Biochemist: This site mixes greasy and aromatic side chains with charged ones, so a binder has to cover the former without stranding the latter away from water. The target is an AraC-type arabinose-binding/dimerisation domain-containing protein from Actinomycetes.

Its sequence is: MKQMSFQRIRIDDALLPAVVEMFDELGEPVQVLTPDSDRPLVVHHIMGQVTLIAGGTGYVLMDDAEFAVGPGDLLVLSPRCRHSFYCPEGELTLRHWHWPQRELHTDRTILRDVAPFTAGSPAGEVDAR

The starting minibinder, 63 residues long, is: MKLDLDKLTQEDFFEYLYEQGYTPDSPEYNRIWFETMQPLIIRKLVKKGGIKKKNIDFFDFEQ

In silico complex, binder last:
């Protein structure tokens, strides 16, 4: 029996601005993903996280399952949850809260590099970002 | 033992974990983290801007 490593909470559209303000007060930088963004599969060892989809649409890959996400989705990802956020078209705006706080790059392992969606766009161009 | 979610520090969380005989390397760590964080985030949402618990929908994903 596997333990739960992921939960989605649905924030009513009317309440989204207040929740965004809550993330402003938590103080972590906003992340904006586009088709040009790197989209590695990562895992955190001590930290879990709460991630709000503040705008746009995109996907989260959790282990081997992919989920569409959009504004008002609040994701609770436990420590050791393998995940990747990505945006095939447009922009995806994310607000994060990592807890208990650790230096992100020392607690994070990149499990798999994945090329941006735009890496295969123009003929003959390859960019492994 | 119950944590005081209004005053919870990271140090309190680790102390709680260790008192139960676990460390962050324990298989139980993810469960204890999740059981702590879920009510913590709900409490923060309720305090912010008048958001009520009944207005928050939960979805669980099968693993």
């Amino acid at each position: 029996m596997k333990q739960m490593s992921f939960q989605r909470i649905r924030i009513d559209d009317a309440l989204l601005p207040a929740v965004v303000e809550m993330f402003d007060e938590l103080g972590e930088p906003v992340q904006v993903l586009t088709p040009d963004s790197d989209r590695p599969l990562v895992v955190h060892h001590i930290m879990g996280q709460v991630t709000l989809i503040a705008g746009g649409t995109g996907y989260v890959l959790m282990d081997d399952a992919e989920f569409a996400v959009g504004p008002g989705d609040l994701l609770v990802l436990s420590p050791r949850c393998r995940h990747s956020f990505y945006c095939p078209e447009g922009e995806l705006t994310l607000r994060h809260w990592h807890w208990p706080q650790r230096e992100l790059h020392t607690d994070r392992t990149i499990l798999r590099d994945v090329a941006p969606f735009t890496a295969g766009s123009p003929a003959g161009e390859v960019d492994a970002r | 033992m119950k944590l005081d979610l209004d005053k919870l520090t990271q140090e309190d969380f680790f102390e709680y974990l260790y008192e139960q005989g676990y460390t962050p390397d324990s298989p139980e760590y993810n469960r204890i983290w999740f059981e702590t964080m879920q009510p913590l985030i709900i409490r923060k949402l309720v305090k912010k801007g008048g958001i009520k618990k009944k207005n928050i929908d939960f979805f669980d994903f099968e693993q």

Structural biologist: Every structure and outcome here is computed rather than measured. Each round mutates the incumbent, the best binder so far, and is judged against it.

Biochemist: What does T9D do in the first round?

Structural biologist: Computed binding stays about level. Threonine and aspartate both only graze the target's W99 from a binder loop, so the added charge probably has little to act on. The starting design remains the incumbent.

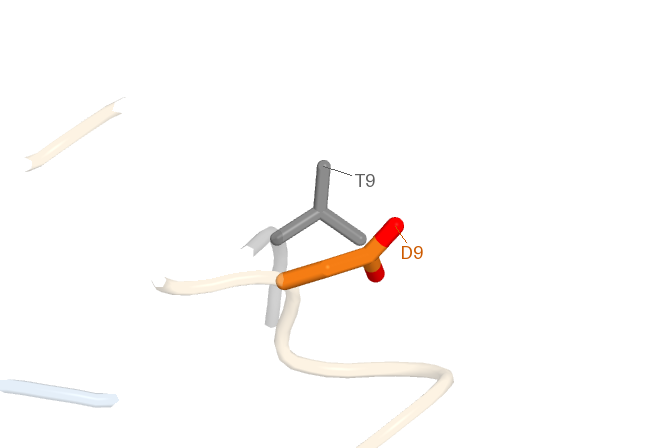
T9D, with no target residue near enough to draw; close-ups show old side chains in gray, new ones in orange and target residues in blue. In every panel, a dashed line is a polar contact in that particular model; the discussion ignores those that don't recur across predictions.

Biochemist: And L45E?

Structural biologist: That is a large predicted loss, and it is dropped. L45, on the binder's second helix, rests against the target's V19 and M22. The variant has no reliable docking, plausibly because burying a carboxylate among nonpolar side chains costs too much.

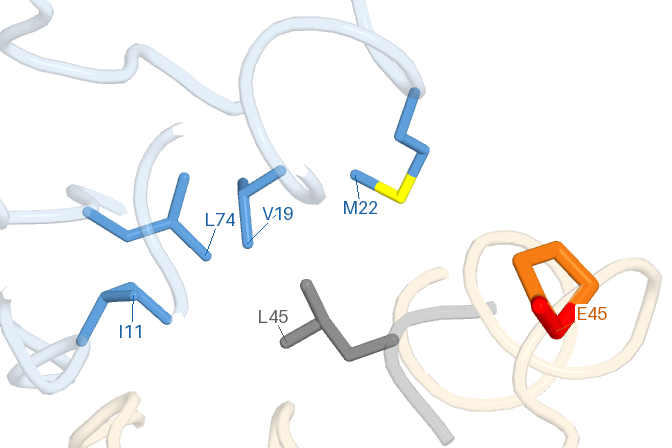
L45E laid onto the earlier pose, near target I11, V19, M22 and L74.

Biochemist: How about D25E/K48Y/D60Q?

Structural biologist: Predicted binding hardly moves, so none is kept. Tyrosine gives up K48's salt bridges to the target's E21 and E25, but lies against M22 and E25. Meanwhile the binder's E25 makes a backbone hydrogen bond with target R80, and Q60 reaches target M4. These changes may offset each other.

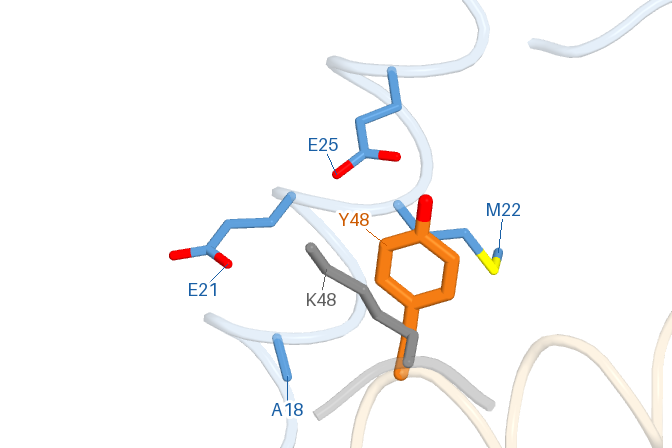
K48Y beside target A18, E21, M22 and E25.

Biochemist: What comes of F14W/Y29A/D57E?

Structural biologist: Computed binding falls sharply, with no dependable pose, and the set is discarded. F14, on the first helix, sits against the target's I46, P100 and R102. Y29 covers target I46, P79 and R80 and hydrogen-bonds to the I46 backbone, which an alanine side chain cannot do. That is a likely cost, though tryptophan might also crowd its neighbours. D57 makes only glancing contact.

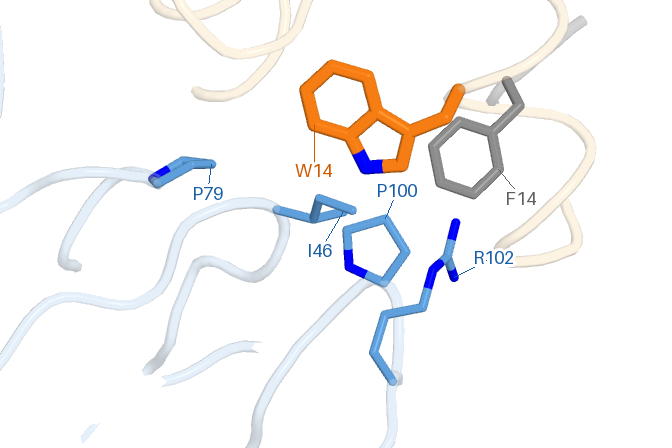
F14W with target I46, P79, P100 and R102.

Biochemist: And Q10D?

Structural biologist: No real change is predicted, so glutamine stays. On the first helix, both residues touch the target's P100 and hydrogen-bond to its Q101 backbone. Aspartate adds a hydrogen bond to target W99 without evident benefit, so either polar side chain seems to serve.

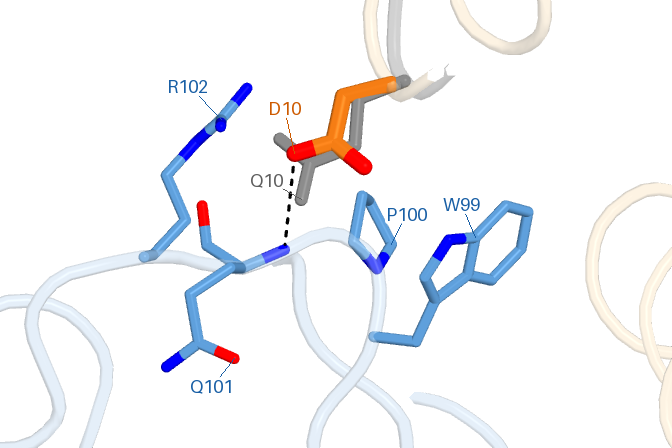
Q10D among target W99, P100, Q101 and R102.

Biochemist: What about F13K/F59Q/F61L?

Structural biologist: It is a predicted tie, leaving the incumbent in place. Lysine loses F13's contact with the target's W99. On the binder's strand, Q59 keeps the backbone pairing with target R8, while L61 pairs with target F6 and nestles against F6, R8 and F67. The extended pairing may compensate for the lost ring.

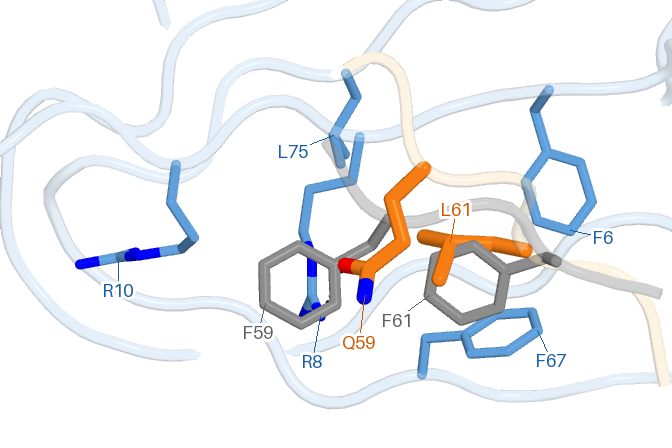
F61L and F59Q near target F6, R8, R10, F67 and L75.

Biochemist: How does L45I fare?

Structural biologist: Computed binding goes up, and this becomes the incumbent. Isoleucine keeps the contact with the target's M22 and trades V19 for L74, while the binder's I42 meets target I9. It is as greasy as leucine but branches nearer the backbone, which may fit this patch better.

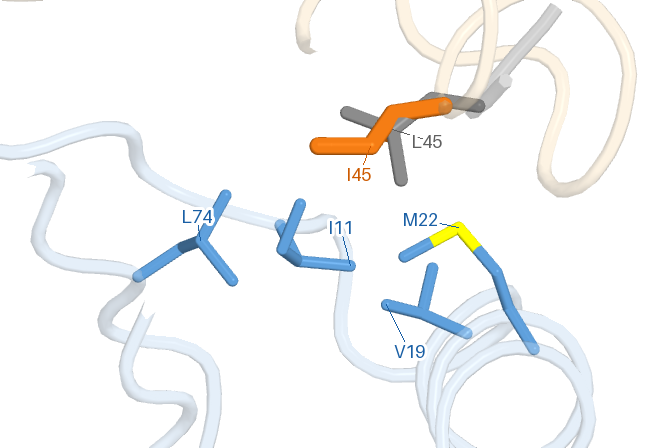
L45I with target I11, V19, M22 and L74.

Biochemist: And P24I?

Structural biologist: Predicted binding is essentially unchanged, and proline is retained. Either residue in this binder loop leans on the target's I46. The backbone hydrogen bond to target R80 disappears, so it seems dispensable here.

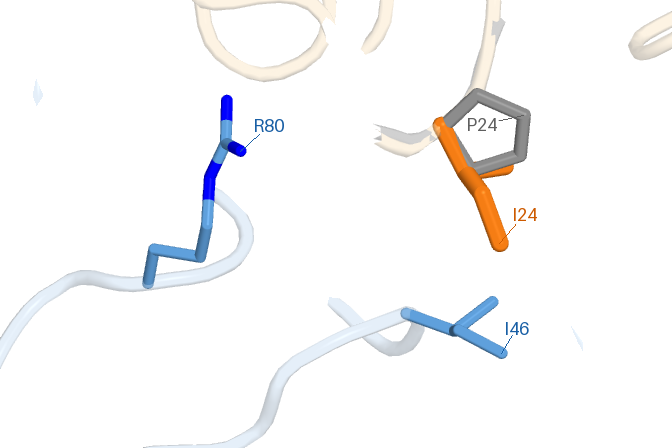
P24I beside target I46 and R80.

Biochemist: What does Q10P give?

Structural biologist: A much weaker binder is expected, so it is rejected. In the incumbent, Q10 touches the target's P100 and hydrogen-bonds to R102; with proline, no convincing complex forms. Unlike glutamine or aspartate, proline has no polar side chain, and it may also constrain the backbone awkwardly.

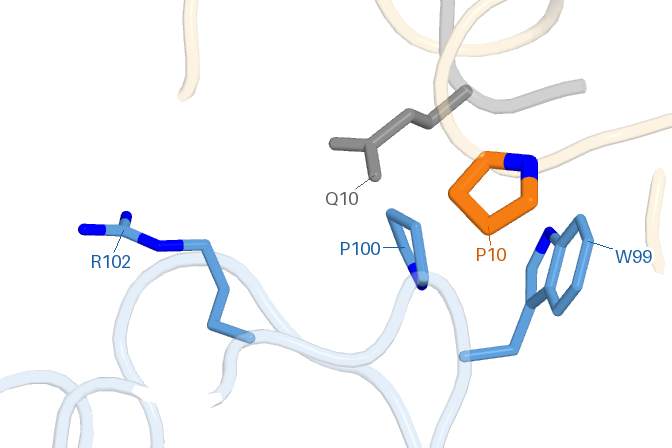
Q10P near target W99, P100 and R102.

Biochemist: And L8S/Q10G/F13S?

Structural biologist: This brings a heavy predicted loss and is not kept. The binder's L8 and F13 both cover the target's W99, while Q10 lies against P100. Shrinking them all probably leaves that surface bare, and the docking becomes uncertain, but no single mutation can be blamed.

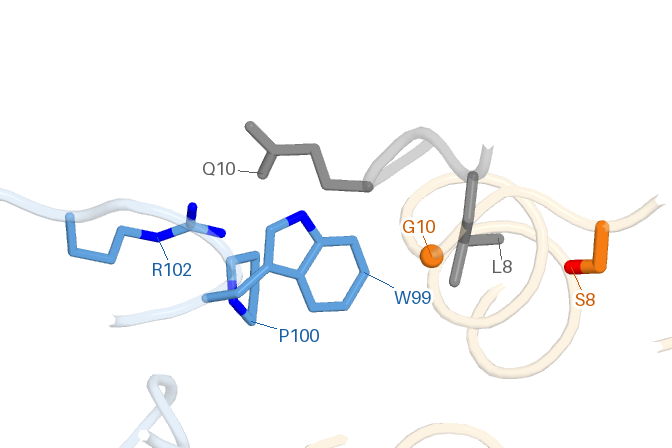
Q10G and L8S laid onto the earlier pose, by target W99, P100 and R102.

Biochemist: What happens with L8F?

Structural biologist: Computed binding goes down, so leucine stays. Phenylalanine still contacts the target's W99, while the binder's Q10 shifts its hydrogen bond from target R102 to the Q101 backbone. The rigid ring may fit less comfortably, though the contacts give no clear cause.

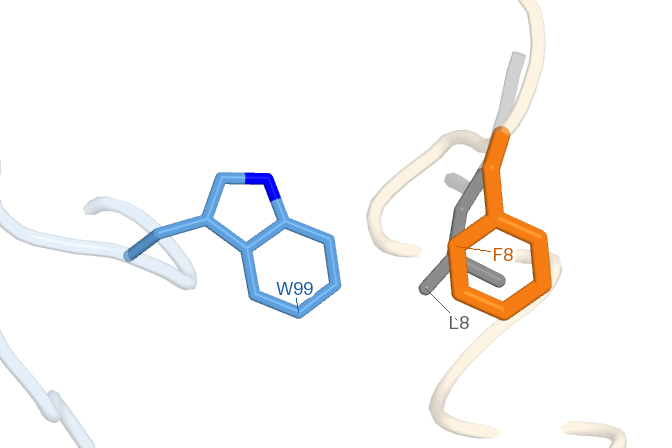
L8F against target W99.

Biochemist: And F58L?

Structural biologist: The predicted loss is large, and the mutation is dropped. F58, in the loop before the binder's strand, lies on the target's Q7, whereas leucine moves to I9. The binder's L5 also leaves target W97. Perhaps the flat ring helps seat this segment, but the contacts hardly explain so big a fall.

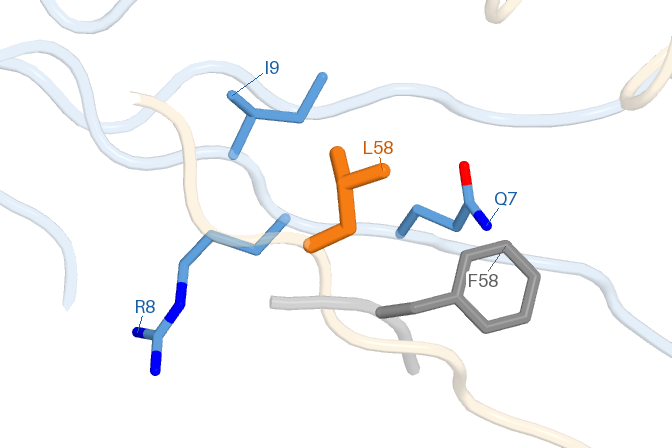
F58L alongside target Q7, R8 and I9.

Biochemist: What about F34L/G49A/I56E?

Structural biologist: That is a predicted gain, and all three enter the incumbent. On the second helix, L34 keeps the target's F6 and V76, releases S5, Q7 and S78, and picks up M4. A49, like the glycine, only brushes target L15 and A18, though alanine generally favors a helix. E56 abandons the isoleucine's contacts with target Q7 and I9.

The pose also shifts: binder I45 meets target V19, I51 meets L15, and the F58 backbone pairs with D12. The benefit may come from this reseating, and no one mutation can be credited.

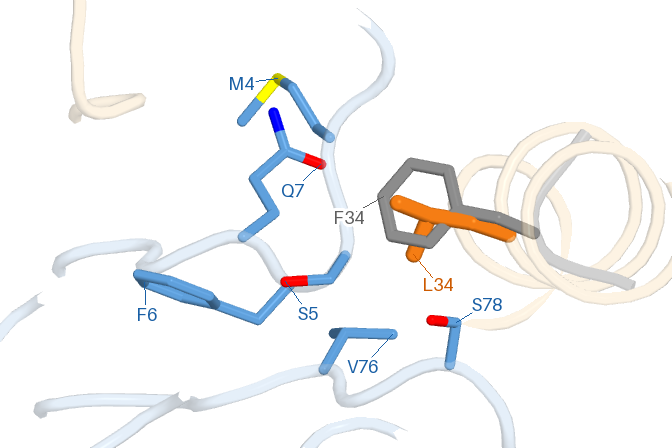
F34L with target M4, S5, F6, Q7, V76 and S78.

Biochemist: How does F14R/L34Y/I45T do?

Structural biologist: Computed binding drops steeply, no trustworthy pose emerges, and the set is rejected. F14 rests on the target's P100, L34 on M4, F6 and V76, and I45 on V19 and M22. Each replacement brings polarity to a nonpolar contact, and tyrosine adds bulk, so any could contribute.

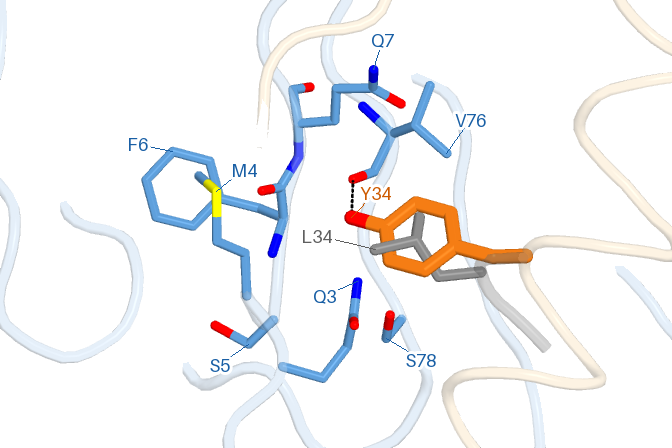
L34Y near target M4, F6, Q7 and V76.

Biochemist: And D60N?

Structural biologist: The prediction is about even, so aspartate remains. Both residues lie against the target's R10 and pair with its backbone, suggesting that the strand pairing matters more than the charge. The binder's Q10 also loses its hydrogen bond to target R102 with no apparent penalty.

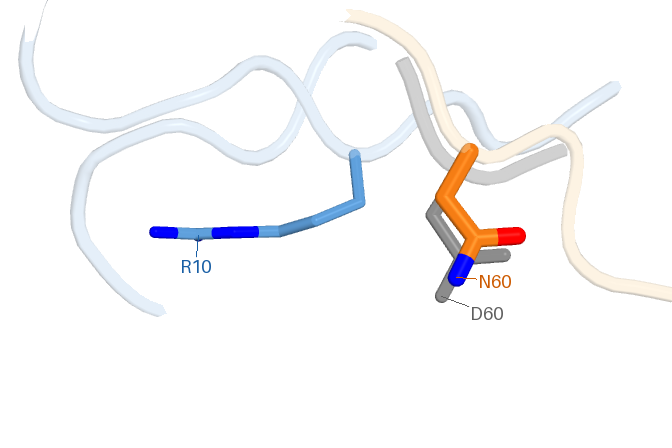
D60N beside target R10.

Biochemist: What follows from Q10F/K44V/F59Q?

Structural biologist: It is expected to be a far weaker binder, lacks a credible pose, and is set aside. Phenylalanine removes Q10's polar group, and valine shortens K44's reach toward the target's M22 and L26. F59Q was tolerated in an earlier combination, but since the pose shifted, F59 covers target I9, I11 and L15, where glutamine probably suits less well. The effects cannot be separated.

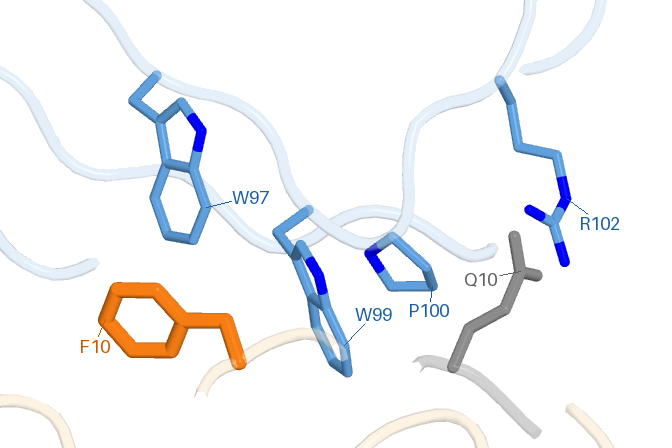
Q10F laid onto the earlier pose, near target W97, W99, P100 and R102.

Biochemist: And L8Q/P24A/K48N?

Structural biologist: Computed binding goes down a long way, so the incumbent stands. Q8 lets go of the target's W99, while A24 preserves the backbone hydrogen bond to R80. N48 still touches target M22 but loses A18 and the salt bridges to E21 and E25. The earlier variant with K48Y held level without those bridges, so lost nonpolar cover may matter as much as charge.

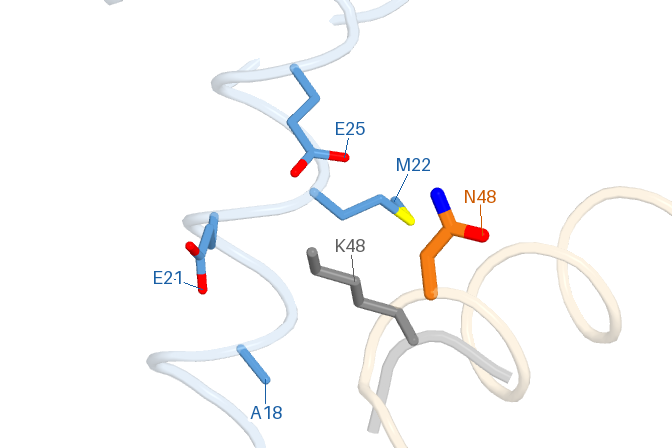
K48N with target A18, E21, M22 and E25.

Biochemist: Which design comes out best overall?

Structural biologist: The one carrying F34L/L45I/G49A/I56E. It has a confidently modelled interface and is expected to be a much stronger binder than the start.

Its sequence is: MKLDLDKLTQEDFFEYLYEQGYTPDSPEYNRIWLETMQPLIIRKIVKKAGIKKKNEDFFDFEQ

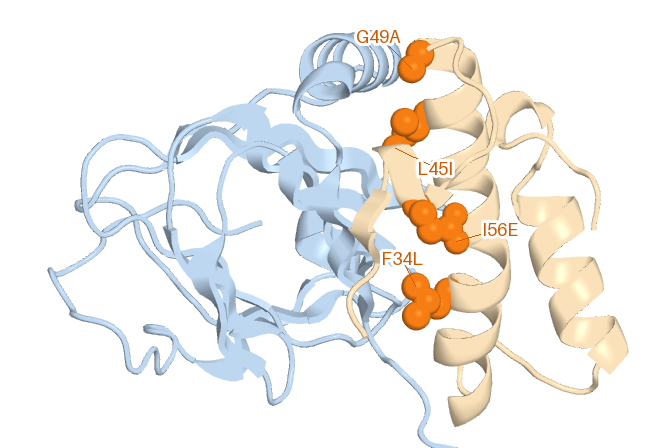
The final complex, with the target in pale blue, the binder in pale orange and side chains that differ from the start as orange spheres.

Biochemist: So what does this target want from a binder?

Structural biologist: The predictions favor a helix with a greasy face: isoleucine at binder position 45 against target V19 and M22, and, as part of a combination, leucine at 34 against M4, F6 and V76. The binder's W33, M37 and I41 cover the target's V76, W97, W99 and V50, though they are never varied. Around target W99 and P100, the predictions favor leucine at binder position 8 and a polar residue at 10, with F14 and Y29 retained nearby.

At the target's exposed strand, they favor backbone pairing with R8, R10 and D12, with the binder's F58 and F59 supplying nonpolar cover. Binder K48 complements target E21 and E25, while positions 9, 24 and 60 accept the single swaps tried. The things to avoid are a carboxylate at 45, proline at 10, phenylalanine at 8, leucine at 58 (tested only before the pose shift), and stripping several nonpolar contacts at once.